# Side-chain swaps in a minibinder against a Sedimentibacter HEPN protein

Target, a HEPN domain-containing protein from Sedimentibacter (possibly one domain of it): MATYLEIAENEYKFLIETLEIGDYANVAYKSQQASEKYLKHLVEIKGEPSKNVRELLHTHSLQSLYRYLKNTLDIEIELDISELSLLTSLYYDVRYPNINYFIPDKREAMLYIEITKEIRRKVLAIIEE

Starting binder, a 63-residue minibinder: MDRAELLMRVLERRFRRHARSGPAGRRRAEAFVLEVLEEMAPRVSRSESRRFLRRFARLRAAA

Here is the predicted structure of the unmutated complex.
């Protein structure tokens, strides 16, 4: 069974290539998915087993995962909640093409990659401690 | 372009696109943009936060 980290790294490794071929919708979707899995990995390895944590591991809300890590677990990770809220929204906006479908432009896609890179860097740093 | 300005421009594009989907889509887009601006406020200067709110108010009025 793959870990959340293995899943996140798999989603992450092709982001630049996906950007280069102009598939900005998939950049957006994969950025949200990779970020979600990076944060879930920390929740799983640092959090205590509980119904609350099990329910949290089913969320797509990056801000919910972050608040648990920062406020409940007191993990020293600094992320911008406004950027997490933006990424969270991508799970819904690019998955439902027949309901208010939204394709980001290249500049947006580059922003999503940068946010994901920052999340990855900070998560990996914590794992290596 | 700084990161907060880039985020603001993404929010403006998102609002314009969703506002075209009808009154419910417009209301959802307004709520989302205001939520993100509230979350941005502690991370930018007070004058920059006010400028973003004024920009969105003008966009809402024009749409």
């Amino acid at each position: 069974m793959a870990t959340y980290l293995e899943i996140a790294e798999n989603e992450y490794k092709f982001l630049i290539e996906t950007l280069e071929i102009g598939d900005y919708a998939n950049v957006a979707y994969k950025s949200q998915q990779a970020s979600e899995k990076y944060l879930k990995h920390l929740v799983e390895i640092k959090g205590e087993p509980s119904k609350n944590v099990r329910e949290l591991l089913h969320t797509h809300s990056l801000q919910s995962l972050y608040r648990y890590l920062k406020n409940t677990l007191d993990i020293e990770i600094e992320l911008d909640i406004s950027e997490l809220s933006l990424l969270t929204s991508l799970y819904y906006d690019v998955r439902y093409p027949n309901i208010n479908y939204f394709i980001p432009d290249k500049r947006e896609a580059m922003l999503y990659i940068e946010i994901t890179k920052e999340i990855r860097r900070k998560v990996l740093a914590i794992i290596e401690e | 372009m700084d990161r907060a300005e880039l985020l603001m421009r993404v929010l403006e594009r998102r609002f314009r696109r969703h506002a075209r989907s009808g009154p419910a889509g417009r209301r959802r887009a307004e709520a989302f943009v205001l939520e993100v601006l509230e979350e941005m406020a502690p991370r930018v200067s007070r004058s920059e936060s006010r400028r973003f709110l004024r920009r969105f108010a003008r966009l809402r009025a024009a749409a």

The site combines a helical surface, including target S82, S85, L86 and L111, with neighboring loops carrying target D80, F102 and D105. Acidic side chains are scattered across it. The binder meets it with helices 1 and 2.

All structures and binding outcomes here are computed, and none has been measured. Each variant is built on the running best and compared with it. Swaps always refer to the binder.

## V10->A + E35->Q

Problem: What happens when helix 1 gets a smaller side chain and helix 2 gives up a charge?

Solution: Computed binding goes up, and this variant becomes the running best. Binder V10 lay against target L86 and E108, while alanine keeps only E108. Binder E35 grazed target S85, and glutamine grazes both S85 and Q63. Less crowding at position 10 could help, as could less negative charge near an acidic surface, but neither swap is tested alone.

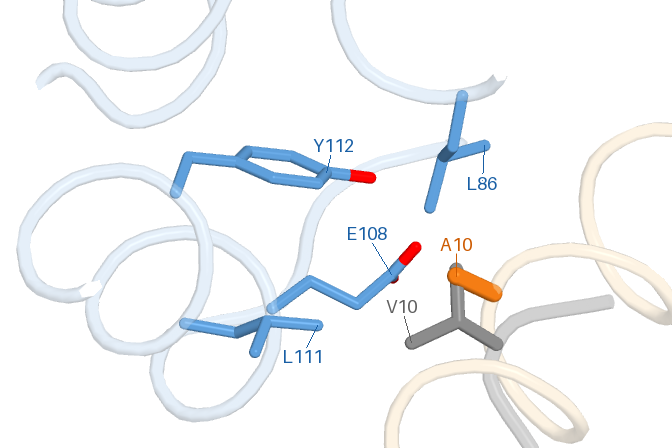
V10->A near target L86, E108, L111 and Y112, with the old side chain gray, the new one orange and target residues blue. The close-ups each come from a single predicted structure, whose polar contacts are dashed; the description keeps to bonds found in a majority of the models.

## F32->W

Problem: How does a larger aromatic ring fare on helix 2?

Solution: The variant ranks lower, so phenylalanine stays. Binder F32 rests across target S85, L86 and S89, whereas tryptophan loses S85. The broader ring probably sits less neatly on this stretch of helix.

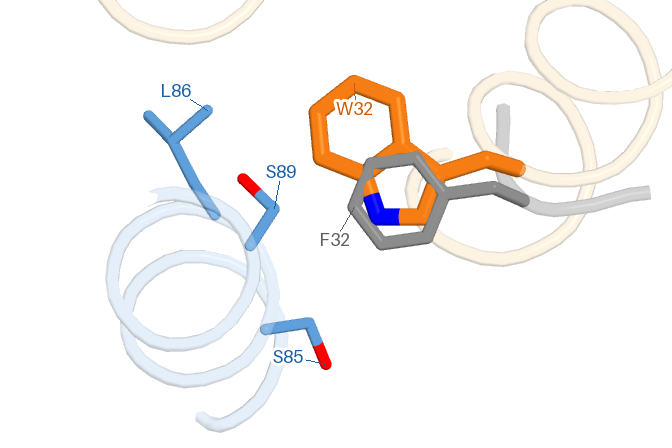
F32->W beside target S85, L86 and S89.

## L7->V

Problem: What does shortening a hydrophobic side chain on helix 1 do?

Solution: It raises computed binding, and V7 joins the running best. Leucine touched target S82 and L86, while valine touches only L86. Binder F32 also loses target L86, and binder M40 loses target S82. These losses do not explain the gain, though a compact side chain may let the helix settle more comfortably.

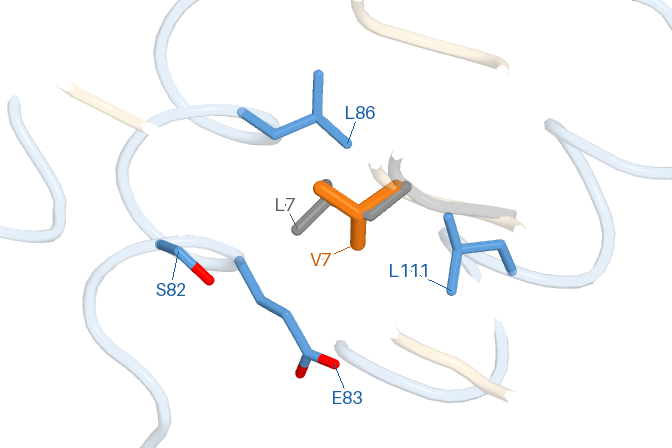
L7->V among target S82, E83, L86 and L111.

## R14->Y + V36->D

Problem: What follows from a tyrosine on helix 1 together with an aspartate on helix 2?

Solution: Computed binding falls sharply, and both swaps are dropped. Binder R14 had hydrogen-bonded to target S89 and Y112, leaned on F102 and formed a salt bridge with E108. Binder V36 had rested on target S82. The variant cannot be placed reliably, so its new contacts are unknown. Losing the arginine or burying an acid could each be costly, and this pair cannot separate them.

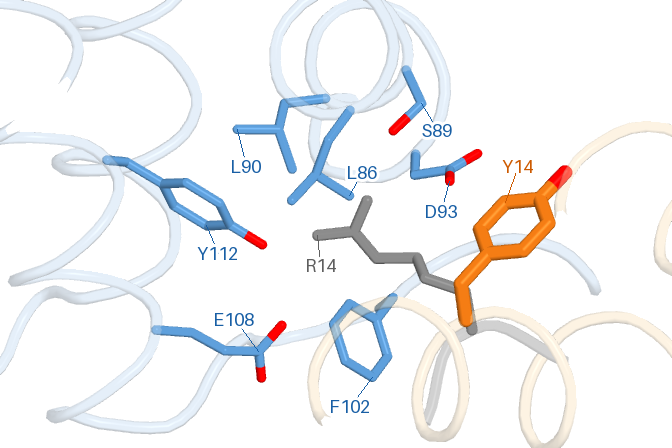
R14->Y, with the variant laid onto the earlier design's pose, near target S89, F102, E108 and Y112.

## S21->L

Problem: Does a hydrophobic side chain late in helix 1 make a difference?

Solution: The ranking is about the same, and serine stays. Binder S21 only brushes target N100, while leucine settles against target I99. That pairing suits leucine, but perhaps lies too near the edge of the site to matter.

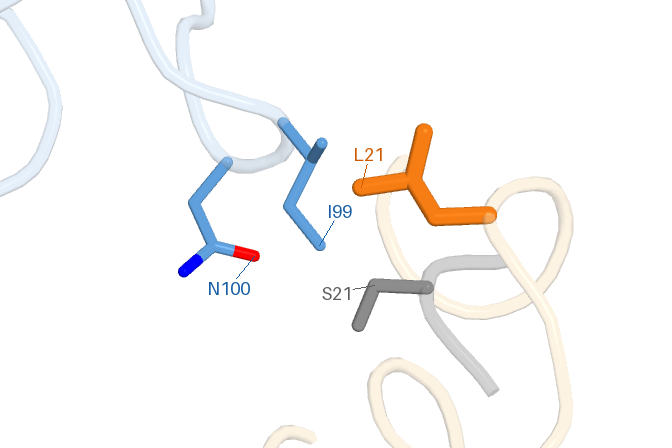
S21->L beside target I99 and N100.

## S21->Q

Problem: What about a longer polar side chain at the same position?

Solution: Computed binding holds level, leaving the running best unchanged. Like serine, glutamine merely skims target N100. Its amide could form hydrogen bonds but finds no steady partner on the target.

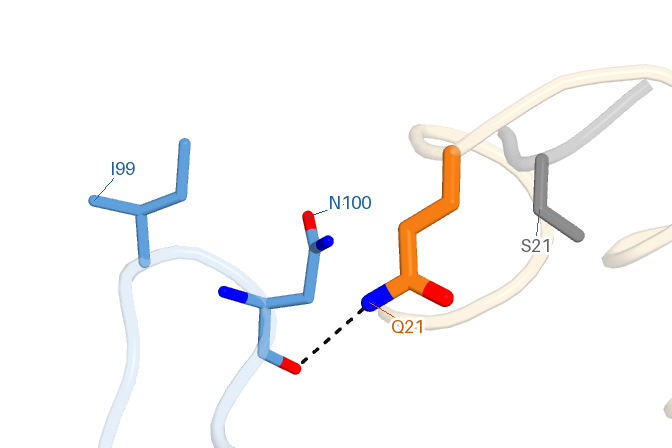
S21->Q beside target I99 and N100.

## A10->L + S21->A

Problem: How does helix 1 respond to more bulk at one position and less at another?

Solution: This variant ranks lower and is set aside. In the running best, binder A10 touches target L86 and E108, while leucine meets E108 and Y112 instead. Binder A21 loses serine's faint contact with target N100, and binder R17 loses a hydrogen bond to the backbone of target I99. Since position 21 has tolerated other swaps, crowding at position 10 is the likelier cause, though it is not isolated.

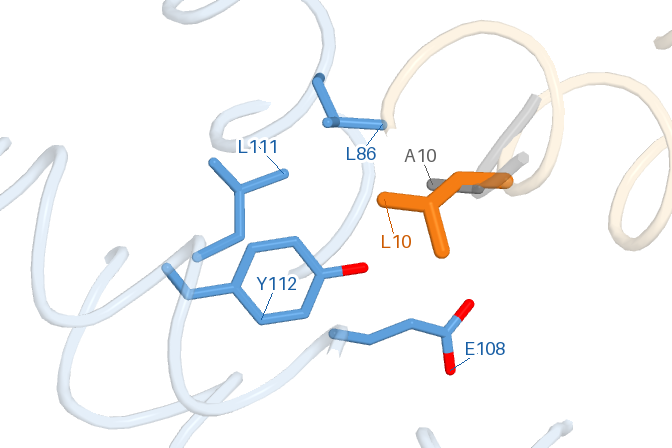
A10->L among target L86, E108, L111 and Y112.

## R3->L

Problem: What comes of trading charge for a hydrophobic side chain at the start of helix 1?

Solution: Computed binding goes down, so R3 is kept. Arginine forms salt bridges with target E83 and E118, whereas leucine only grazes those acids, L111 and E114. Binder L6 loses target R107, and binder A10 loses target L86 and E108. New contacts from binder V7, R17 and H18 apparently cannot compensate. This acidic patch seems to want a positive partner.

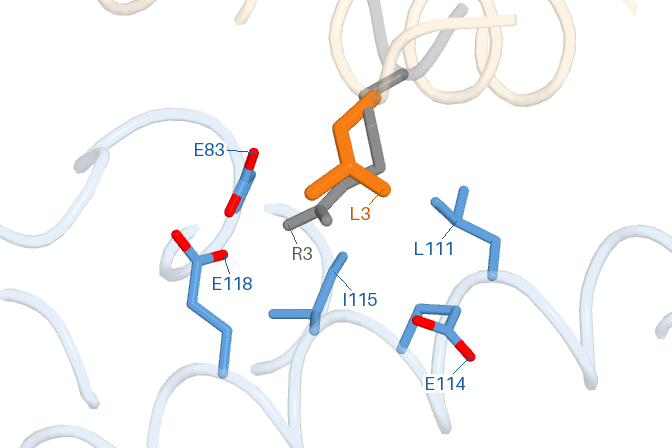
R3->L near target E83, L111, E114 and E118.

## R14->Y

Problem: What does this tyrosine do on its own?

Solution: The variant ranks about level, and R14 remains. Arginine's hydrogen bonds, salt bridge and contact with target F102 give way to a ring resting on target S89. Binder S21 gains a hydrogen bond to target N100, while binder R13 loses packing on target D105 and binder R17 loses its bond to target I99. Arginine thus looks replaceable here, which points to V36->D, alone or in combination, as the source of the earlier collapse.

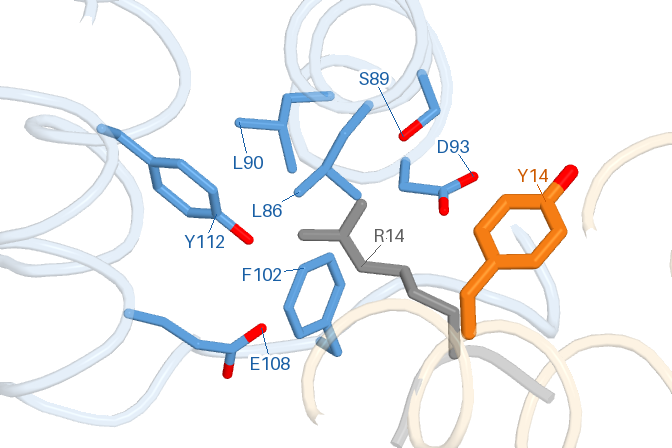
R14->Y near target S89, F102, E108 and Y112.

## S21->W

Problem: What does the largest side chain do late in helix 1?

Solution: Computed binding is essentially unchanged, and the swap is not kept. Tryptophan trades serine's light touch on target N100 for packing against I99, while binder R17 loses its backbone bond to that target residue. Position 21 appears to have room to spare but little to offer.

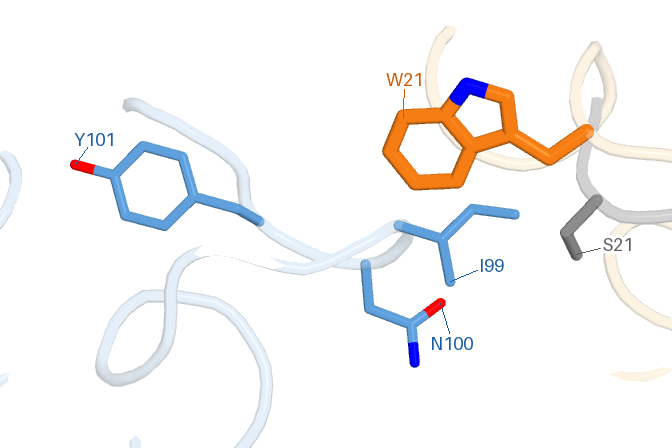
S21->W beside target I99, N100 and Y101.

## V7->H

Problem: How does a polar ring compare with valine on helix 1?

Solution: It ranks far lower, and valine stays. Binder V7 touches only target L86, whereas histidine presses against S82, E83 and L86. Binder R17 again loses its bond to target I99. Histidine probably crowds a tight space and buries polar atoms without good partners, so touching more of the target need not help.

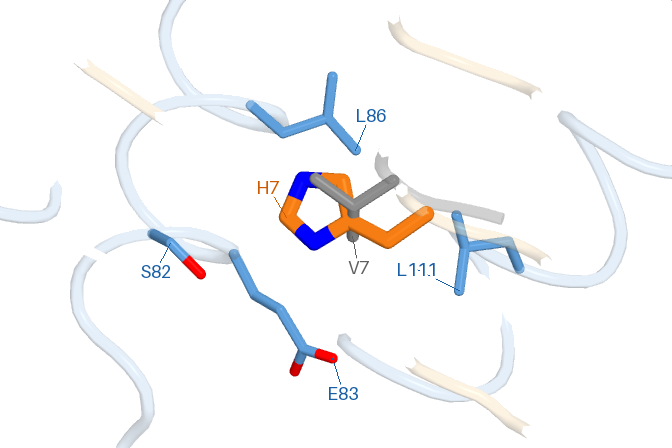
V7->H among target S82, E83, L86 and L111.

## R13->W + R14->Y

Problem: What happens when neighboring arginines on helix 1 both become aromatic?

Solution: Computed binding drops, and neither swap is carried forward. Binder R13 had salt bridges with target D105 and E108 and a hydrogen bond to the backbone of I103. Tryptophan offers only packing, against target F102, I103, P104 and E108. Binder Y14 gives up arginine's bonds and just brushes target S89 and D93. Because R14->Y alone changed little, the likely cost is losing R13, or losing both positive charges beside these acids.

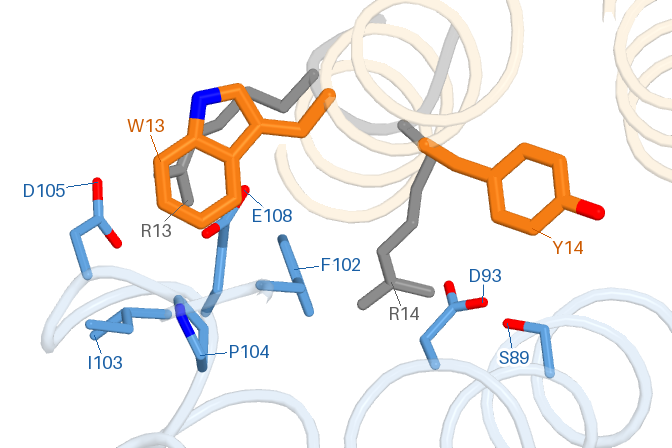
R13->W + R14->Y near target S89, D93, F102, D105 and E108.

## R28->E

Problem: What does reversing a charge on helix 2 do?

Solution: The variant ranks higher, and E28 enters the running best. Neither side chain makes a lasting contact with the target, and binder R17 loses its bond to target I99, so contacts do not explain the gain. One possibility is that glutamate eases repulsion within this arginine-rich binder.

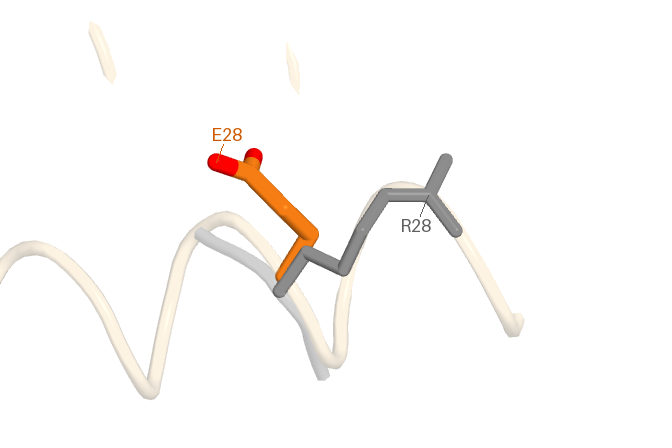
R28->E, with no target residue close enough to be drawn.

## V7->R + E39->R

Problem: How does the binder fare with a new arginine on each contacting helix?

Solution: Computed binding goes down steeply, and the running best stands. No trustworthy bound arrangement emerges. Binder V7 had rested on target L86. Binder E39 had packed against target I81 and S82, hydrogen-bonded to S85 and formed a salt bridge with R67. Arginine may be too large at position 7 and may repel target R67 from position 39, but the blame cannot be divided.

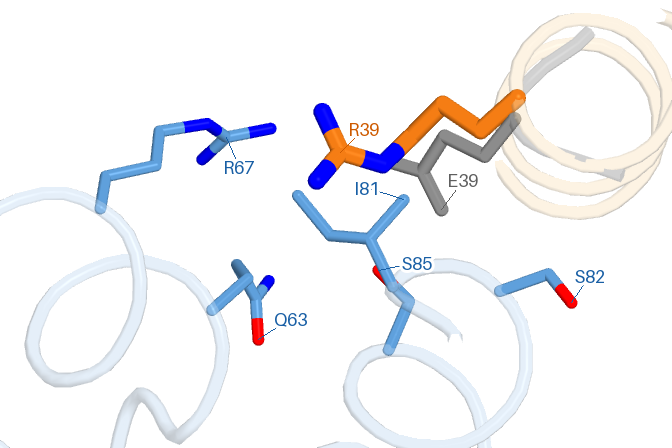
E39->R, with the variant laid onto the earlier design's pose, near target R67, I81, S82 and S85.

## R9->Y

Problem: What follows when tyrosine replaces arginine at position 9 of helix 1?

Solution: Computed binding goes up, and Y9 is carried forward. Binder R9 sat close to target R107, placing like charges together. Tyrosine hydrogen-bonds to target D105 and lies against D105, R107 and E108. Binder R13 also regains its bond to the backbone of target I103. The gain plausibly combines relief from repulsion with a well-placed ring and hydroxyl.

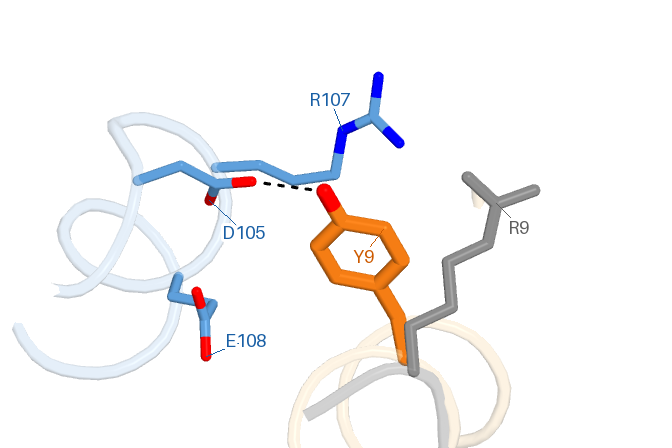
R9->Y beside target D105, R107 and E108.

## S21->L

Problem: Does this leucine behave differently in the updated running best?

Solution: Again the ranking hardly moves, and serine stays. Binder S21 now grazes target Y96, while leucine reaches target F102. Binder R3, R14 and R17 gain contacts, but binder V7, A10 and R13 lose some. The interface seems to rearrange without net benefit.

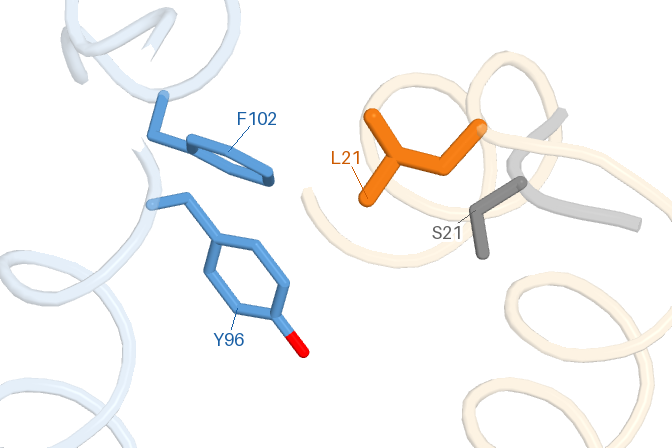
S21->L beside target Y96 and F102.

## V7->P

Problem: What does proline, close to valine in size, do on helix 1?

Solution: The variant ranks far lower and is dropped. Proline touches target L111 instead of L86. Binder R14 gains a hydrogen bond to target S89 and binder M40 meets target S82, without rescuing the result. Proline lacks the backbone hydrogen a helix needs, so it probably distorts this segment.

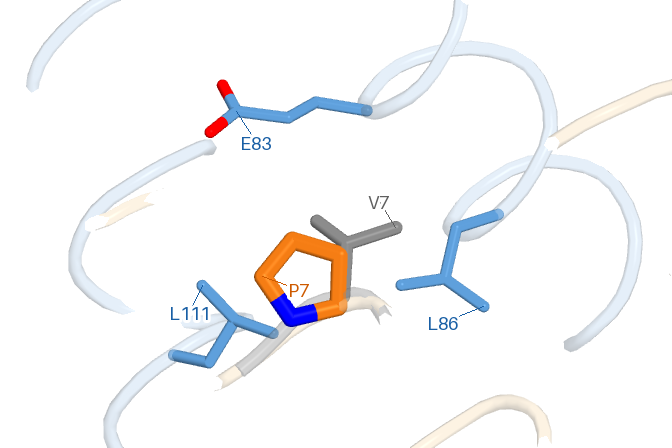
V7->P near target E83, L86 and L111.

## The resulting design

The overall best carries L7->V + R9->Y + V10->A + R28->E + E35->Q. It ranks far higher than the start, with a confidently predicted interface.

Final binder: MDRAELVMYALERRFRRHARSGPAGRREAEAFVLQVLEEMAPRVSRSESRRFLRRFARLRAAA

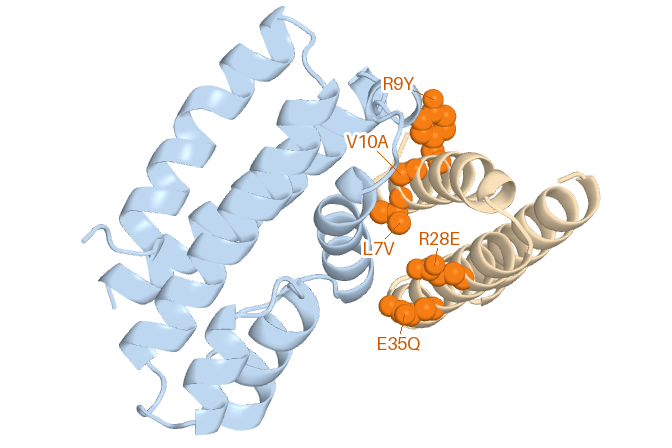
The whole final complex, with the target pale blue, the binder pale orange and side chains that differ from the start as orange spheres.

## What this target wants

The predictions favor compact, nonpolar side chains against target L86. Valine is the best tested at binder position 7, where histidine and proline are very costly. Alanine appears to suit position 10, though it was never tested alone. Nearby, binder position 32 prefers phenylalanine to tryptophan.

Around this center, the predictions favor matched charges: binder R3 for target E83 and E118, and probably binder R13 for target D105 and E108. Binder position 9, beside target R107, does better with tyrosine than arginine. On helix 2, binder V36 and E39 cover target S82, and paired swaps caution against an acid at 36 or an arginine at 39. Binder L6, R17, H18 and R43 also make modelled contacts but were not varied.

Binder position 14 tolerates tyrosine, and added bulk at 21 brings no predicted benefit. Binder E28 is favored despite having no steady target contact, while Q35 is supported only as part of a pair. Above all, the predictions advise against crowding target L86, breaking helix 1 or leaving the acidic patches without positive partners.